Mutating a minibinder against a cyclophilin TM1367-like protein

The target is a bacterial cyclophilin TM1367-like domain-containing protein.

Target sequence: MPVRIRITAGKVIAEAELNESPTAKAILNALPIEGKANRWGDEIFFEIPVKLEEASDARQEMVVGELAYWPAGAAFCIFFGRTPVSRNEKPRAYSNVNPVGTLAGDAKVLRTVRDGEAVRIERV

Starting binder sequence: VEVYNFSFEELKQMYKEFKEFFEKMLKRFKKKGGSGKRIEMLKKGFEDFHANFMKMFKDEELLAQ

Co-folded model of the target and the binder:
């Protein structure tokens, strides 16, 4: 069954569902996780204590509202719009990321999160 | 084709922002006493982007001819 999580980034509170991938399960087992947001276009990411390799389904082109893990940065990523390297309206990661889930609500609420804001991920 | 839908100025801006992100992360990874593997992953991402960008740039110049 998919696992529901809460993401708190600055004043923004969003809910999401982790998928059943091995990467998502590793993240679930590490919760709760805290860090500081790095903002890159309409993406925020932060380093987490999960070290995994690129998954077989890793990709760069993402869907608005998608969550992912970036192996190069050991980072949890939240995509909510265009990044600086997007080719269209879809988010695009710097390099391949492992998809790990999807935000439940309106992803655009995350546009107010600034670089350096506190981020917390926890089970609901 | 979505890859070839950019103006020349948009391509230059995209490359600039990608390179700036790469340089920022490279500096951060080195400061953390970072694993050579993570640095290699970051460099490969840049190399792949650069190769694809040169392809997009060449195609845009040909179309502008």
């Amino acid at each position: 069954m998919p696992v529901r999580i809460r993401i708190t980034a600055g004043k923004v509170i969003a809910e999401a569902e982790l998928n059943e991938s091995p990467t998502a399960k590793a993240i679930l087992n590490a919760l709760p996780i805290e860090g500081k947001a790095n903002r890159w276009g309409d993406e925020i990411f932060f380093e987490i204590p999960v070290k995994l390799e690129e998954a077989s389904d890793a990709r760069q082109e993402m869907v608005v509202g998608e969550l992912a893990y970036w192996p190069a940065g050991a980072a949890f990523c939240i995509f909510f719009g265009r990044t600086p390297v997007s080719r269209n309206e879809k988010p695009r990661a710097y390099s391949n990321v492992n998809p790990v889930g999807t935000l439940a609500g309106d992803a655009k609420v995350l546009r107010t999160v600034r670089d350096g804001e506190a981020v917390r991920i926890e089970r609901v | 084709v979505e890859v070839y839908n950019f103006s020349f100025e948009e391509l230059k801006q995209m490359y600039k922002e990608f390179k700036e992100f790469f340089e920022k992360m490279l500096k951060r990874f080195k400061k953390k006493g970072g694993s050579g593997k993570r640095i290699e992953m970051l460099k490969k991402g840049f190399e792949d982007f650069h190769a694809n960008f040169m392809k997009m740039f060449k195609d845009e110049e040909l179309l502008a001819q």

All structures and outcomes here come from computational predictions assessed at the binding interface, not from measurements.

What does Phe49→Asn do in the binder's second helix, where the phenylalanine only grazes target Val85? The modelled interface improves greatly, and this becomes the best design so far. Asn49 rests against Val85 and hydrogen-bonds to target Arg92 and the backbone of target Tyr94. A small amide probably suits this loop because it can pair with polar groups that a phenyl ring cannot satisfy.

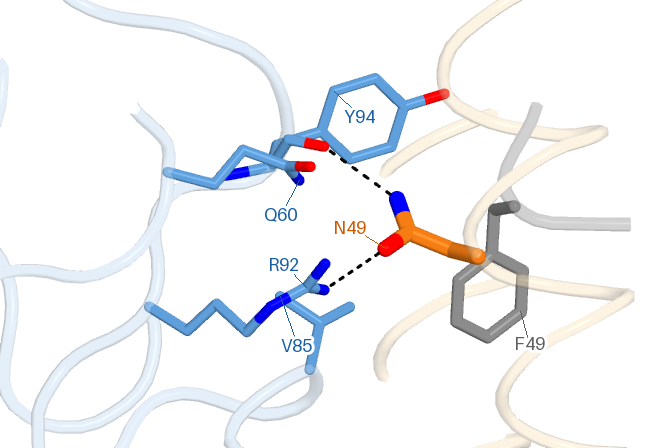
Phe49→Asn, with the old side chain in gray, the new one in orange, and target Gln60, Val85, Arg92 and Tyr94 in blue. Each close-up shows one of several predicted models, with close polar atoms joined by dashes; some don't hold up in repeat predictions, and the text doesn't count them.

How does that design respond to Glu2→Asp + Tyr4→His + Phe53→Tyr? In the binder's opening loop, Glu2 makes a backbone hydrogen bond to target Asn88, while Tyr4 lies against target Asn88 and Glu89, hydrogen-bonding to the latter. Phe53, in the second helix, touches target Val85. The modelled interface deteriorates, and the set is dropped. Tyr53 bonds to the backbone of target Pro84, but Asp2 and His4 hardly reach the target, a loss that may outweigh the gain.

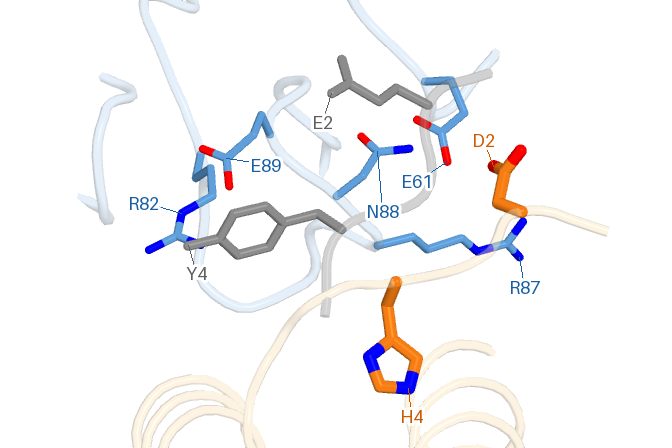
Tyr4→His and Glu2→Asp, with target Glu61, Arg82, Arg87, Asn88 and Glu89.

What about Phe29→Gln, replacing a first-helix ring that sits on target Ala72 and Gly73? The modelled interface holds steady, and Phe29 stays. Gln29 only brushes Ala72, which suggests that the ring's packing is dispensable.

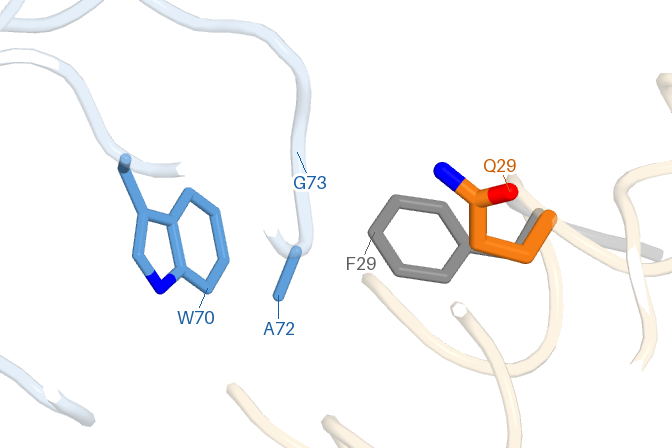
Phe29→Gln, with target Trp70, Ala72 and Gly73.

Does Phe6→Gln matter, given that this binder loop residue touches target Arg82, Ser86, Arg87 and Asn88? The result is about level, so the mutation is not kept. Gln6 has no lasting target contact, implying that the ring contributes less than its many neighbors suggest.

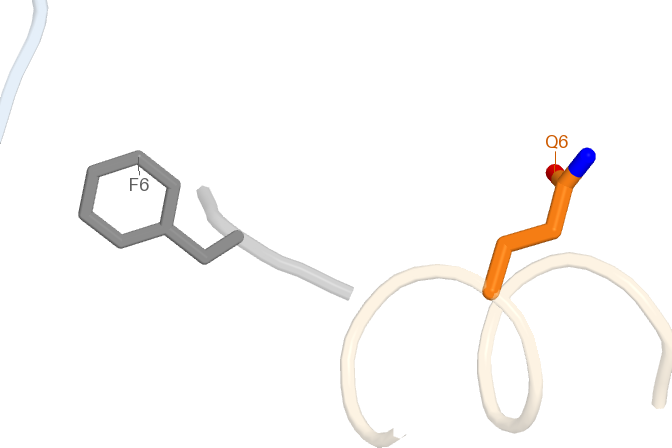
Phe6→Gln, with the old binder laid onto the new pose and no target residue close enough to draw.

What happens with Leu42→Phe in the second helix? The leucine nestles against target Trp70 and Tyr94, with a backbone hydrogen bond to Tyr94. This round sees the modelled interface deteriorate, and leucine stays. Phe42 keeps those contacts, but others go, including the salt bridge from binder Lys37 to target Glu53. The larger ring may shift how the binder sits.

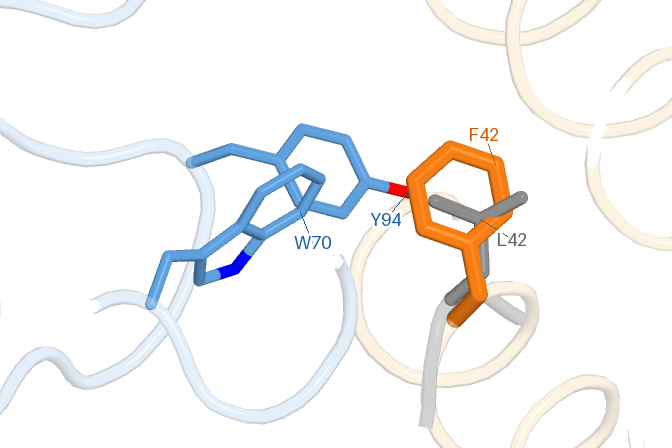
Leu42→Phe, with target Trp70 and Tyr94.

And Leu42→Tyr, against the same target rings? The modelled interface deteriorates sharply, so leucine stays again. Tyr42 has the same partners, while binder Met41 loses touch with target Pro71. Both aromatics are probably too bulky here, and burying a hydroxyl may add a further cost.

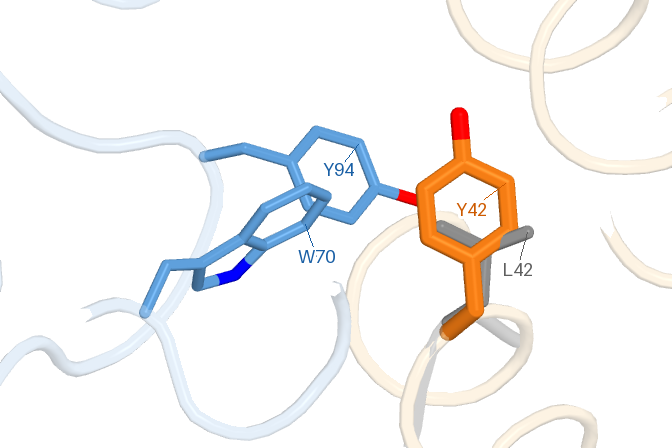
Leu42→Tyr, with target Trp70 and Tyr94.

What comes of Phe6→Tyr + Arg38→Lys + Gly45→Trp? Phe6 lies along the target loop around Arg87, while in the second helix Arg38 touches target Ala72 and Gly45 skims target Tyr94. There is a large deterioration in the modelled interface, and none of the mutations is kept. The binder cannot be placed reliably, so no contacts explain it. Crowding by tryptophan is plausible, but this round does not isolate it.

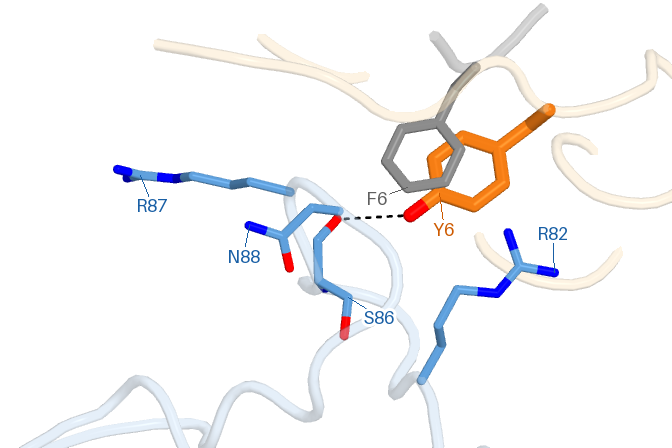
Phe6→Tyr, with target Arg82, Ser86, Arg87 and Asn88.

What does Gly45→Val do alone, where the glycine just reaches target Tyr94? The modelled interface deteriorates severely, and glycine remains. Val45 presses on Tyr94 and new hydrogen bonds appear elsewhere, but binder Met41 leaves target Pro71 and Ala72, and binder Lys37 loses its salt bridge. A branched side chain probably props the helix away from the target.

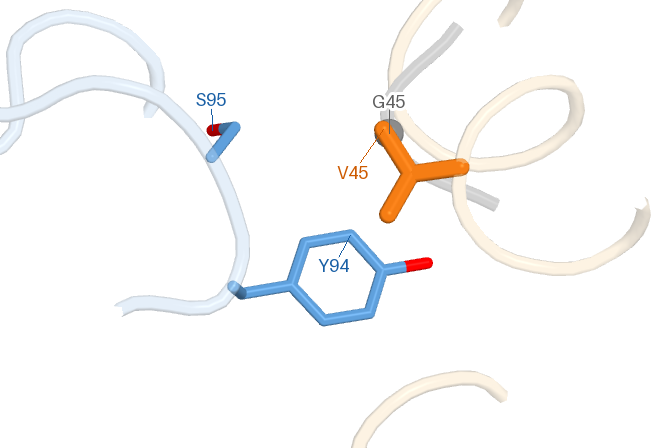
Gly45→Val, with target Tyr94 and Ser95.

How does Phe22→Tyr fare in the first helix, where the ring has only glancing contact with target Tyr94? The modelled interface is essentially unchanged, and Phe22 is retained. Tyr22 is just as peripheral, and its hydroxyl apparently finds no target partner.

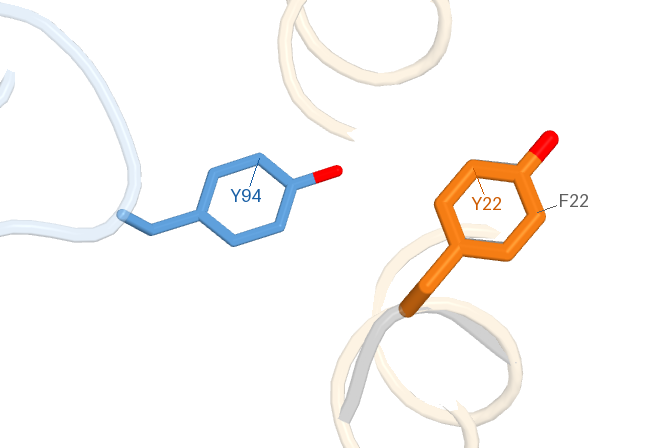
Phe22→Tyr, with target Tyr94.

What follows from Phe18→Tyr + Arg38→Trp + Phe53→Val? Phe18, in the first helix, meets target Val85 and Tyr94, Arg38 meets target Ala72, and Phe53 also rests on Val85. The modelled interface deteriorates greatly, and the set is discarded. No dependable binding pose emerges. Added bulk at positions 18 and 38 or reduced packing at 53 could be responsible.

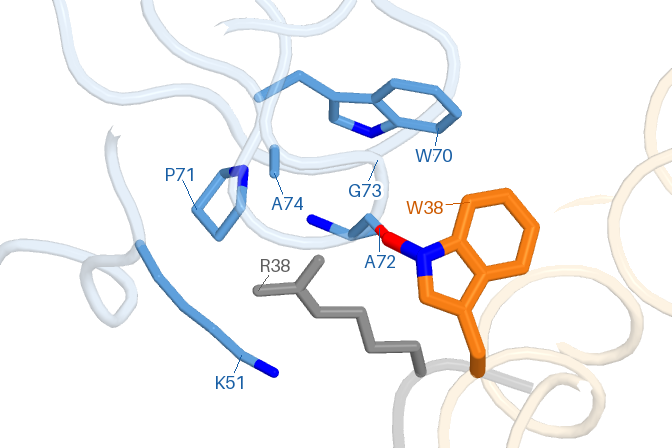
Arg38→Trp, with target Lys51, Trp70, Pro71, Ala72, Gly73 and Ala74.

Does Glu17→Asp make a difference where the first helix leans on target Pro84? The modelled interface stays much the same, and Glu17 remains. Asp17 still touches the proline, so the shorter acid seems sufficient.

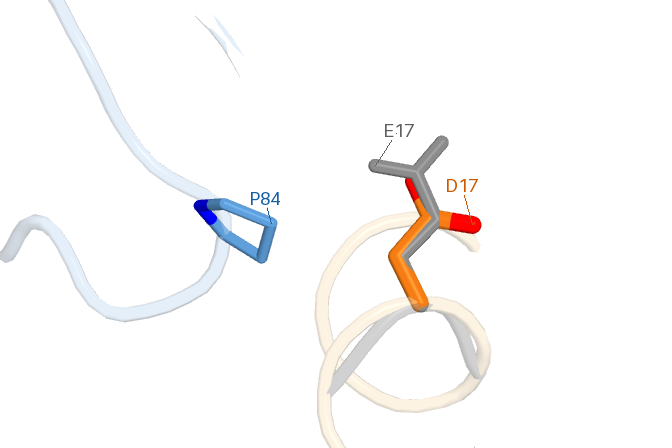
Glu17→Asp, with target Pro84.

How does the second helix take Lys37→Arg + Phe46→Pro + Asn52→Asp? Lys37 pairs with target Glu53, the backbone of Phe46 hydrogen-bonds to target Tyr94, and Asn52 scarcely reaches target Arg87 and Arg92. The modelled interface deteriorates steeply, and nothing is carried forward. Arg37 keeps its salt bridge and Asp52 forms bridges to both target arginines, but Pro46 loses the backbone bond. Proline, which distorts helices, is the likeliest cause, though it is not tested alone.

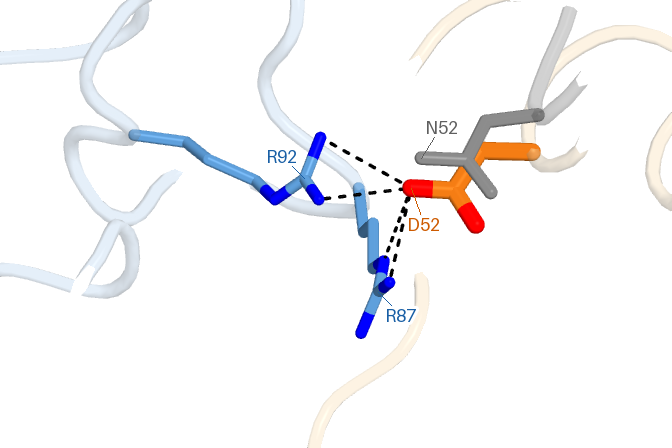
Asn52→Asp, with target Arg87 and Arg92.

What about Asn52→Ser, at the fringe of the same target arginines? The modelled interface neither improves nor deteriorates appreciably, and Asn52 stays. Ser52 hydrogen-bonds to target Arg87 while binder Asn49 loses its bond to target Arg92, possibly an even trade.

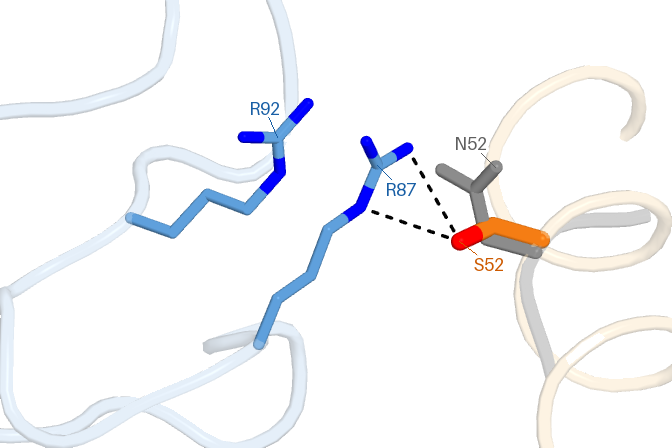
Asn52→Ser, with target Arg87 and Arg92.

What does Glu60→Phe do late in the second helix, where the glutamate has no stable target contact? The modelled interface improves, making this the best design so far. Phe60 also stays clear of the target, so direct contacts do not explain the gain. The binder's opening loop rearranges, with Asn5 hydrogen-bonding to target Glu89 as Tyr4 and Phe6 give up some packing.

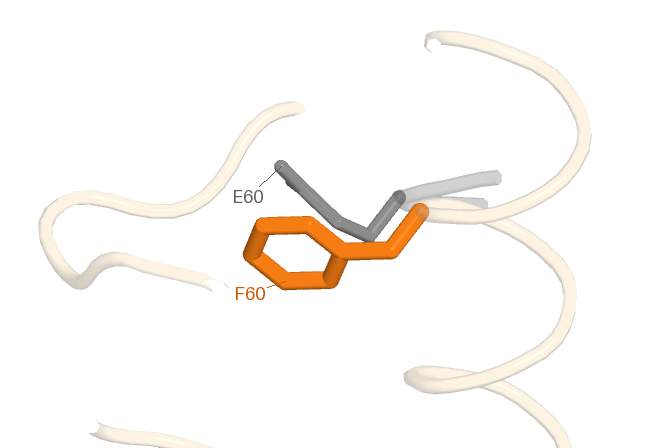
Glu60→Phe, with no target residue close enough to draw.

How does this new design handle Phe46→Asp, at a residue that bonds to target Tyr94 through its backbone? The modelled interface is about as before, and Phe46 is kept. Asp46 preserves the bond. Alongside the proline variant, this suggests that backbone geometry matters more here than the side chain.

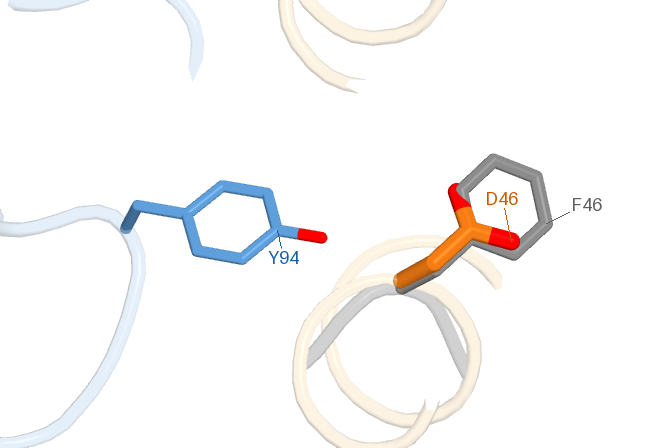
Phe46→Asp, with target Tyr94.

What results from Asn5→Asp + Phe18→Leu + Gly34→Lys? Asn5 touches and hydrogen-bonds to target Glu89, Phe18 contacts target Val85 and Tyr94, and Gly34, in the loop between the helices, has no regular partner. The modelled interface improves, and all three mutations are kept. Asp5 forms a salt bridge with target Arg82, Lys34 with target Glu47, and binder Arg38 with target Glu53, while Leu18 retains the Tyr94 contact. The new pairings may outweigh repulsion between Asp5 and target Glu89 and between Lys34 and target Lys51, but no single mutation can be credited.

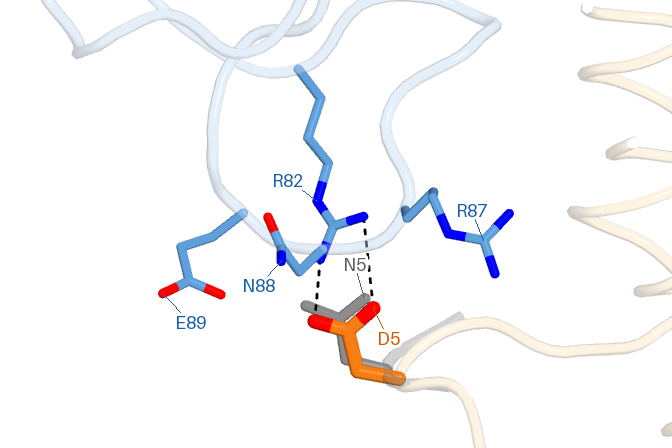
Asn5→Asp, with target Arg82, Arg87, Asn88 and Glu89.

Which design comes out best overall? It carries Asn5→Asp + Phe18→Leu + Gly34→Lys + Phe49→Asn + Glu60→Phe, and its confidently modelled interface is far better than that of the start.

Its sequence: VEVYDFSFEELKQMYKELKEFFEKMLKRFKKKGKSGKRIEMLKKGFEDNHANFMKMFKDFELLAQ

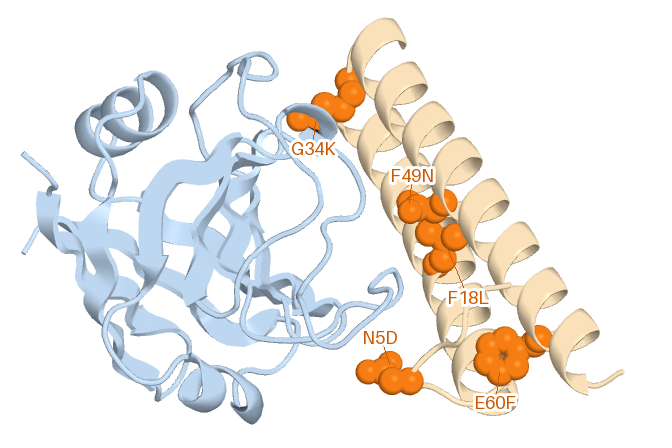
The whole final complex, with the target in pale blue, the binder in pale orange, and side chains that differ from the start as orange spheres.

So what does this target want from a binder? The predictions favor a hydrophobic center, with binder Leu18, Phe21, Met25 and Leu42 covering the target's aromatic patch of Trp40, Phe45, Trp70 and Tyr94. The fit near Tyr94 appears tight, favoring leucine over aromatics at binder position 42, glycine at 45, and an undistorted backbone at 46. The clearest single gain is asparagine at 49, which bonds to the backbone of target Tyr94. Its bond to target Arg92 can be lost at little apparent cost.

Around that center, the favored design pairs charges, with binder Glu2 and Asp5 facing target Arg87 and Arg82, and binder Lys32, Lys34, Lys37 and Arg38 facing target Glu47 and Glu53. Phenylalanine at binder position 60 is favored for unclear reasons, while positions 6, 17, 22, 29 and 52 tolerate the single mutations tried. The predictions argue against added bulk at 42 or 45 and, less certainly, against proline within the second helix.